# Side-chain substitutions in a minibinder against AroM

A phenylalanine, lying beside a proline in a surface loop, is the most distinctive residue of the site examined on AroM from Synergistales. A helix bearing acidic residues and a short strand flank this loop.

Target sequence, possibly one domain of the protein: MKKVIGTVTIGQSPRTDVIPDVASILGPDIEIREAGALDGLSPEIIASFAPGEGDYVLVTRLADGTSVQVAEQHITPRIHEKIAEHFTGGIPVVLLLCTGEFPDFETGGLLIRPQKVLFNAVAAVAKGMRIGILTPSPEQVDQSENRWGSLSPFVRAVPSSPYVNAMEAARTAAEELKEWKAEITVLDCIGYTLAIRSLVREITDRPVLLARGVAASMVKELIG

Starting minibinder, 63 residues: SRRARRRRLQEMFQAVYEKLKAKDGSEENKELLKELEEKYVEKRKATNVESFDEIEKYLKKFQ

The binder initially met the target through two helices. The first ran past the target's Asp142, Glu145, Arg156 and Phe154, while the second rested on Gly149 and Pro153. All structures and binding changes described here were computed, not measured. Each variant was made from, and compared with, the working design, the best one up to that point.

## Isoleucine at 7 and arginine at 17

Isoleucine in place of Arg7, with arginine in place of Tyr17, was predicted to be damaging. In the binder's first helix, Arg7 had formed a salt bridge with the target's Glu145 and a hydrogen bond to the Ala157 backbone, while Tyr17 lay against Phe154. Isoleucine can make neither polar contact, but the variant had no reliable binding geometry, and either substitution could have been responsible.

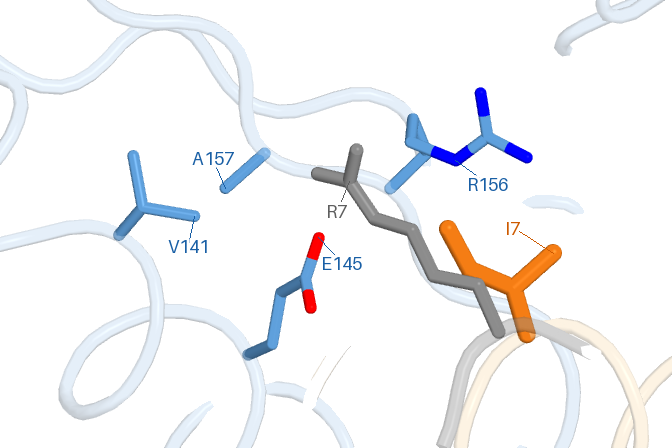
Isoleucine (orange) in place of Arg7 (gray), with the target's Glu145, Arg156 and Ala157 in blue. In every panel, a dashed line is a polar contact in that particular model; the description keeps to bonds found in a majority of the models.

## Alanine at 37 and valine at 44

Alanine in place of Glu37 and valine in place of Arg44, both in the second helix, were expected to hurt. Both original residues had touched the target's Pro153, and Arg44 had hydrogen-bonded to the backbone of Gly149, Ser152 and Pro153. The variant could not be placed with confidence, perhaps because the shorter side chains fell short of the loop.

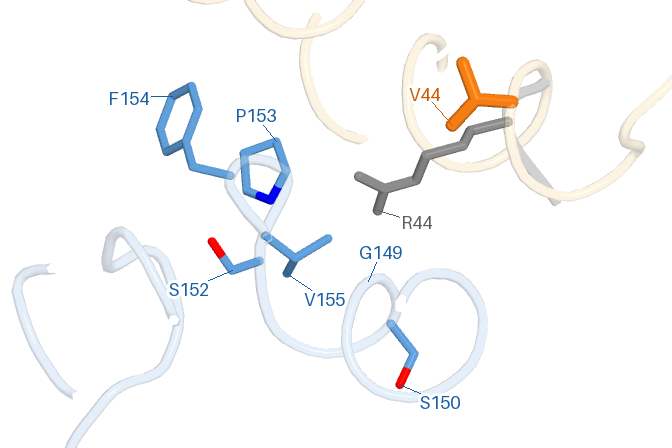
Valine in place of Arg44 near the target's Gly149, Ser152 and Pro153, with the variant laid onto the earlier pose.

## Phenylalanine at 17 and 43

Phenylalanine in place of both Tyr17 and Lys43 was predicted to stabilize the complex. Phe17, lacking the hydroxyl, covered the target's Pro153 as well as Phe154, a natural fit between nonpolar rings. Position 43, in the second helix, made no lasting contact before or after.

The binder also shifted. Its Gln10 and Gln14 gained hydrogen bonds to the Pro153 backbone and its Glu11 paired with Arg156, while Arg3 and Arg6 lost their salt bridges to Asp142. Neither substitution could be credited alone, and both entered the working design.

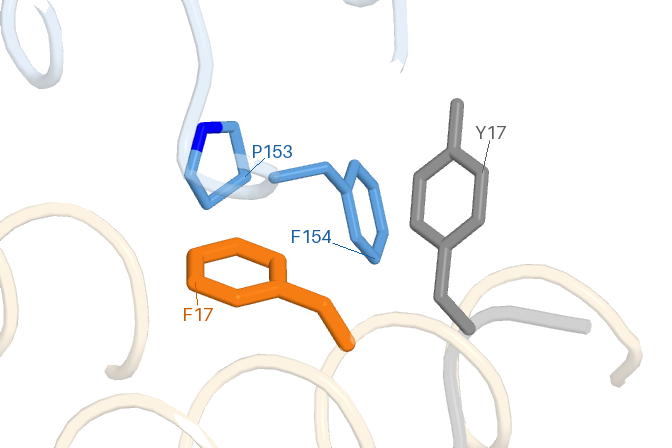
Phenylalanine in place of Tyr17, beside the target's Pro153 and Phe154.

## Glutamine at 3 and arginine at 19

Glutamine in place of Arg3, together with arginine in place of Lys19, was predicted to be advantageous. At the start of the first helix, Arg3 had merely leaned on the target's Pro138, whereas the glutamine amide hydrogen-bonded to its backbone. Neither residue at position 19 engaged the target steadily. The new bond may have contributed, and both substitutions were carried forward.

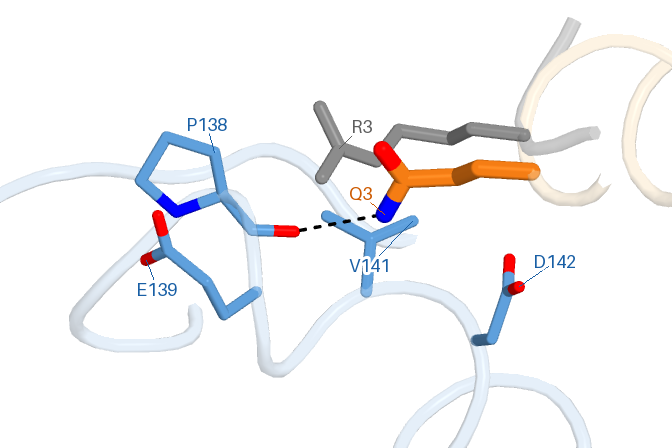
Glutamine in place of Arg3, near the target's Pro138 and Asp142.

## Lysine at 6 and leucine at 44

Lysine in place of Arg6 and leucine in place of Arg44 were predicted to destabilize the complex severely. The first helix's Arg6 had paired with the target's Glu145, and Arg44 now bonded to the Asn146 backbone while lying across Gly149 and Ser150. Leucine's side chain cannot form that bond, a possible reason why no dependable pose emerged.

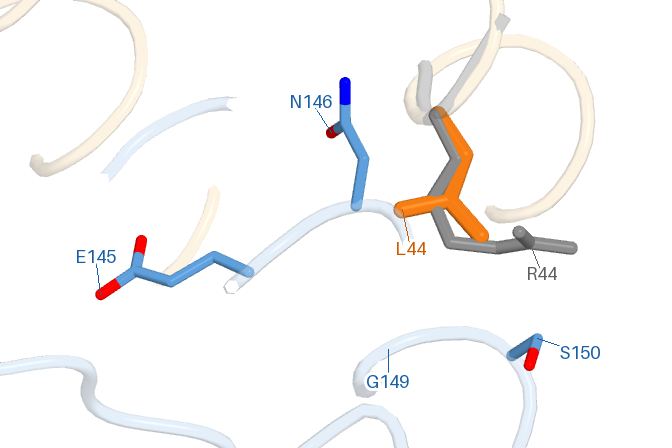
Leucine in place of Arg44, facing the target's Asn146, Gly149 and Ser150.

## Lysine at 44

Lysine in place of Arg44, made alone, was expected to hurt greatly. It still reached the target's Asn146 and Gly149 but lost Ser150 and the bond to the Asn146 backbone. Other contacts rearranged, with the binder's Gln3 releasing Pro138 and Arg6 switching from Glu145 to Asp142. Positive charge was evidently insufficient, suggesting that arginine's length and flat guanidinium group mattered.

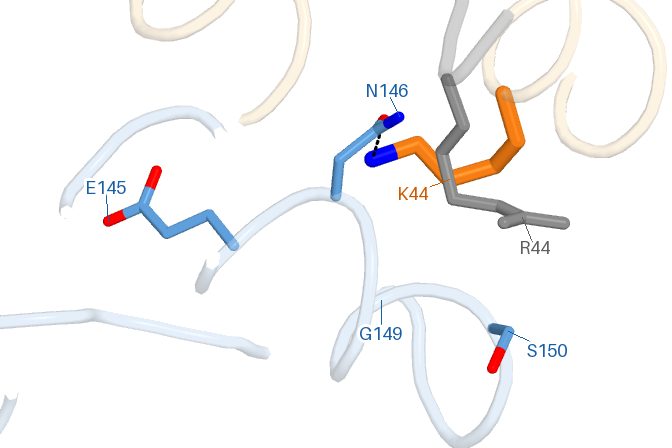
Lysine in place of Arg44, alongside the target's Asn146, Gly149 and Ser150.

## Histidine at 6

Histidine in place of Arg6 was predicted to be highly advantageous. It gave up the salt bridge to the target's Glu145, stayed against Asp142, and hydrogen-bonded to both Asp142 and Asn146. The binder's Arg44 also gained packing and a main-chain hydrogen bond with Asn146. A compact ring able to donate and accept hydrogen bonds appeared to suit these neighboring helical residues, and His6 joined the working design.

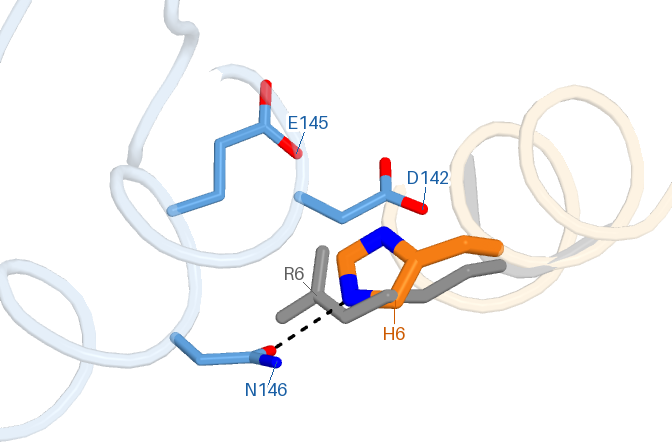
Histidine in place of Arg6, with the target's Asp142, Glu145 and Asn146.

## Tryptophan at 7 and isoleucine at 10

A large loss of binding was predicted for tryptophan in place of Arg7 with isoleucine in place of Gln10. These first-helix substitutions removed the charge that paired with the target's Glu145 and the amide that bonded to the Pro153 backbone. No credible pose was found, consistent with bulky hydrophobic groups fitting this polar stretch poorly.

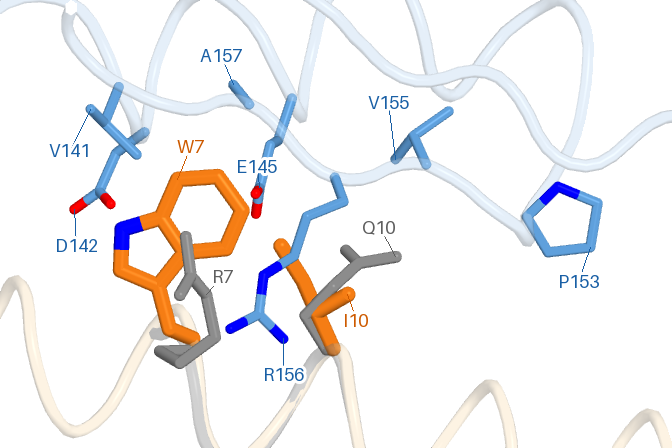
Tryptophan and isoleucine in place of Arg7 and Gln10 near the target's Glu145, Pro153 and Arg156, with the variant laid onto the earlier pose.

## Arginine at 3 and histidine at 40

Arginine in place of Gln3 and histidine in place of Tyr40 were predicted to be tolerated. Arg3 touched the target's Pro138 without the hydrogen bond, so that bond seemed dispensable here. In the second helix, His40 covered Gly149 and Pro153 as the tyrosine ring had, while the binder's Gln10 moved from Pro153 to Glu145. The working design was unchanged.

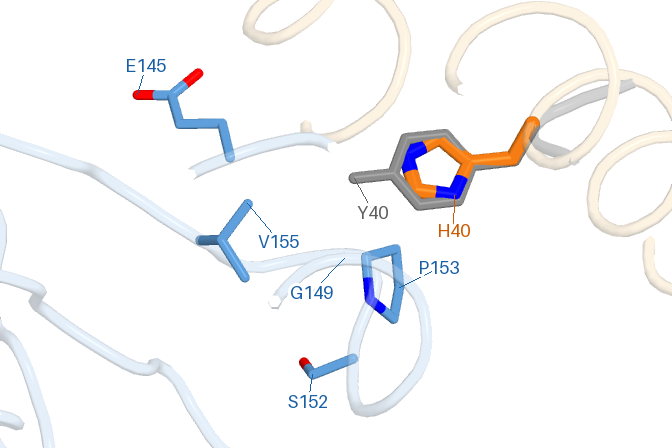
Histidine in place of Tyr40, over the target's Gly149 and Pro153.

## Arginine at 3 and isoleucine at 14

Arginine in place of Gln3, now with isoleucine in place of Gln14, was predicted to be very damaging. Midway along the first helix, Gln14 had bonded to the backbone of the target's Pro153 and Val155 while resting on Phe154. The variant's placement was uncertain. Because Arg3 had just been tolerated in another pairing, the nonpolar isoleucine was the likelier cause.

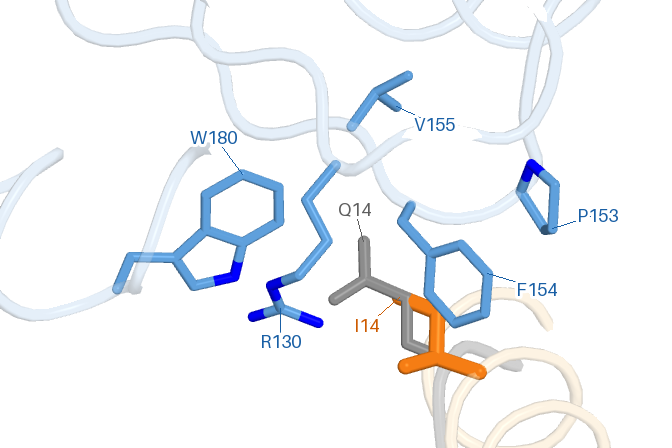
Isoleucine in place of Gln14, near the target's Pro153, Phe154 and Val155.

## Lysine at 7

Lysine in place of Arg7 was predicted to destabilize the complex markedly. Arginine had linked the target's Glu145 to the Ala157 backbone and stacked against Arg156 despite their like charges. Lysine kept the charge but yielded no trustworthy pose, probably because its single amino group could not serve all these roles.

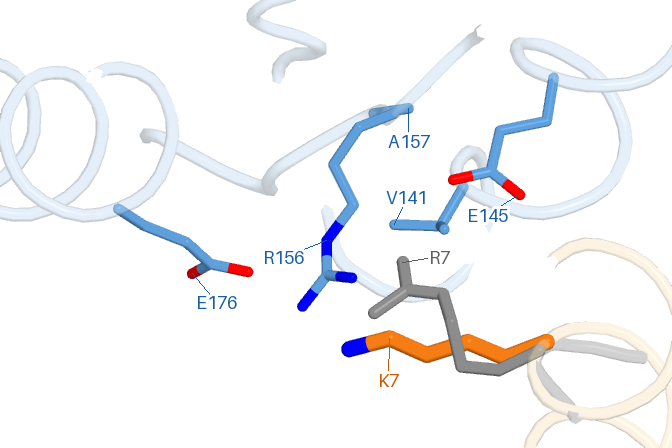
Lysine in place of Arg7 near the target's Glu145, Arg156 and Ala157, with the variant laid onto the earlier pose.

## Arginine at 14 and lysine at 18

Arginine in place of Gln14 and lysine in place of Glu18 were expected to hurt considerably. The original residues, a helical turn apart, had both touched the target's Phe154. The binding geometry became unreliable. Arginine may have been too long for glutamine's backbone bonds, or the added positive charge unwelcome near the target's Arg130.

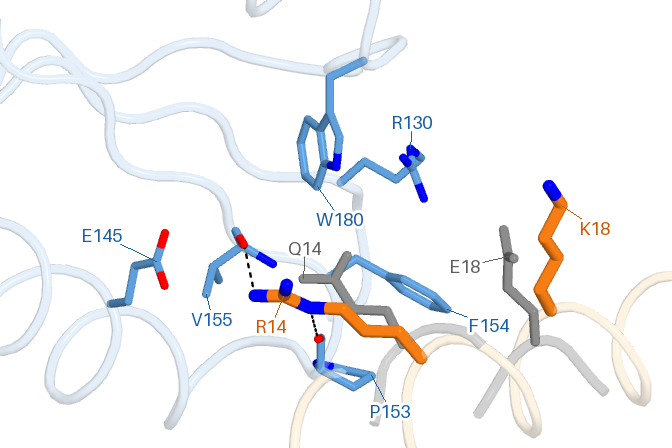
Arginine and lysine in place of Gln14 and Glu18, near the target's Arg130, Phe154 and Val155.

## Valine at 14 and phenylalanine at 40

Valine in place of Gln14 with phenylalanine in place of Tyr40 was predicted to be strongly damaging. No convincing pose remained. Phenylalanine preserved a ring suited to the target's Gly149 and Pro153, so suspicion fell on valine, which could not replace glutamine's hydrogen bonds. A role for the lost tyrosine hydroxyl was not excluded.

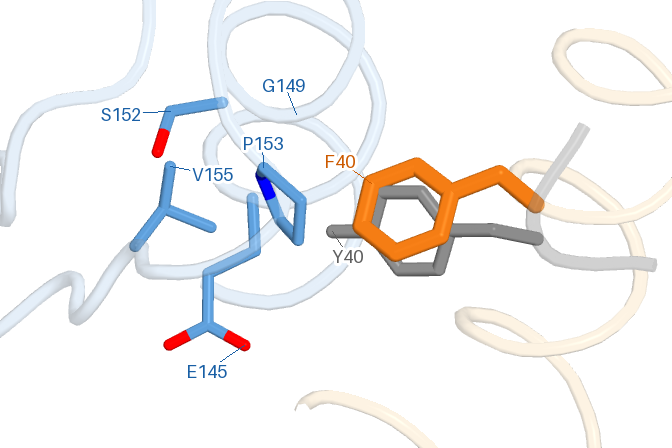
Phenylalanine in place of Tyr40, near the target's Gly149, Ser152 and Pro153.

## Arginine at 21 and glycine at 44

Substantial destabilization was predicted for arginine in place of Lys21 with glycine in place of Arg44. In the first helix, Arg21 settled onto the target's Phe154, which lysine had only grazed. Gly44 retained the main-chain bond to Asn146 but lost all side-chain contact with Asn146, Gly149 and Ser150. That loss, and perhaps glycine's tendency to loosen helices, probably outweighed any gain.

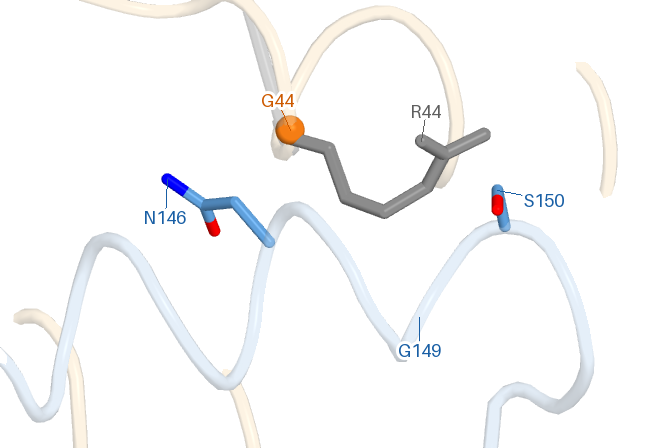
Glycine in place of Arg44, opposite the target's Asn146, Gly149 and Ser150.

## Aspartate at 11 and serine at 14

Aspartate in place of Glu11 and serine in place of Gln14 were predicted to be tolerated. The first helix's Asp11 kept the salt bridge to the target's Arg156. Ser14 lost the bond to Val155 but held the Pro153 backbone and touched Phe154, while the binder's Tyr40 gained a bond to the Ser152 backbone. A neutral hydrogen-bonding group thus seemed sufficient at position 14, though the pair was not adopted.

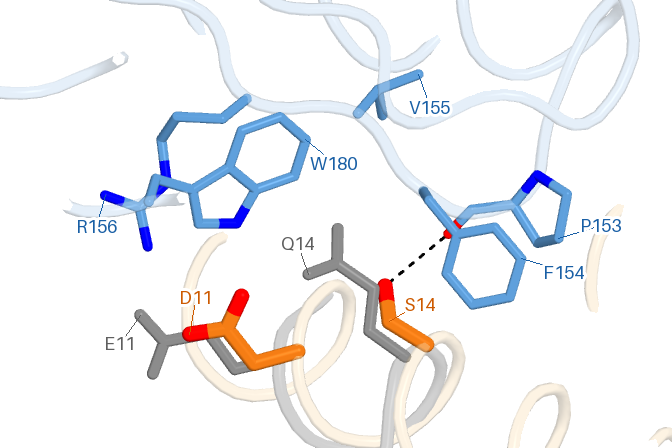
Aspartate and serine in place of Glu11 and Gln14, beside the target's Pro153, Phe154 and Arg156.

## Aspartate at 11

Aspartate in place of Glu11, on its own, was predicted to be neutral. The shorter side chain scarcely reached the target's Arg156, suggesting that this salt bridge contributed little. Glu11 was retained.

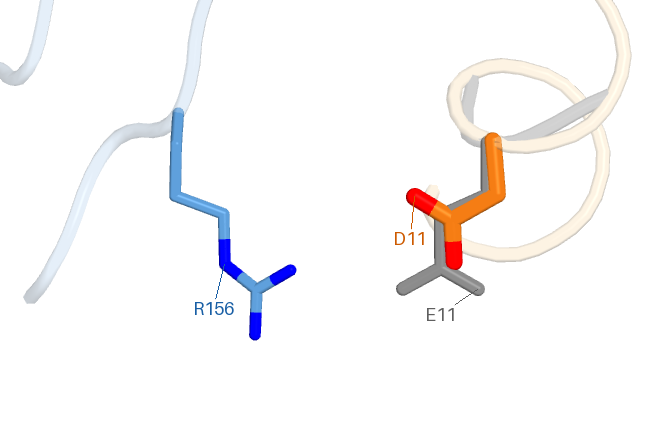
Aspartate in place of Glu11, near the target's Arg156.

## The final design and the preferences of the site

The best design carried Gln3, His6, Phe17, Arg19 and Phe43. It was predicted to bind far better than the starting design, with a confidently modelled interface.

Final sequence: SRQARHRRLQEMFQAVFERLKAKDGSEENKELLKELEEKYVEFRKATNVESFDEIEKYLKKFQ

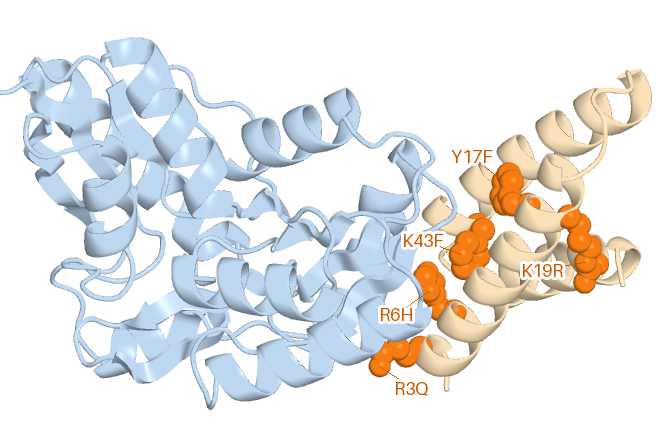
The final complex, with the target in pale blue, the binder in pale orange and side chains that differ from the start as orange spheres.

The predictions favored a binder anchored by His6 at the target's Asp142 and Asn146, Arg7 between Glu145 and the Ala157 backbone, and Arg44 along Asn146, Gly149 and Ser150. Lysine was a poor substitute for either arginine, and every variant that replaced one fared worse.

Around the target's loop, evidence from paired substitutions favored phenylalanine at binder position 17 against Pro153 and Phe154, tyrosine or histidine at 40, and glutamine or serine at 14, with Gln10 also reaching the backbone. Positions 3 and 11 appeared more forgiving. The predictions argued against branched hydrophobic residues at 7, 10, 14 and 44, and against arginine at 14 or 17, although none of these was tested alone.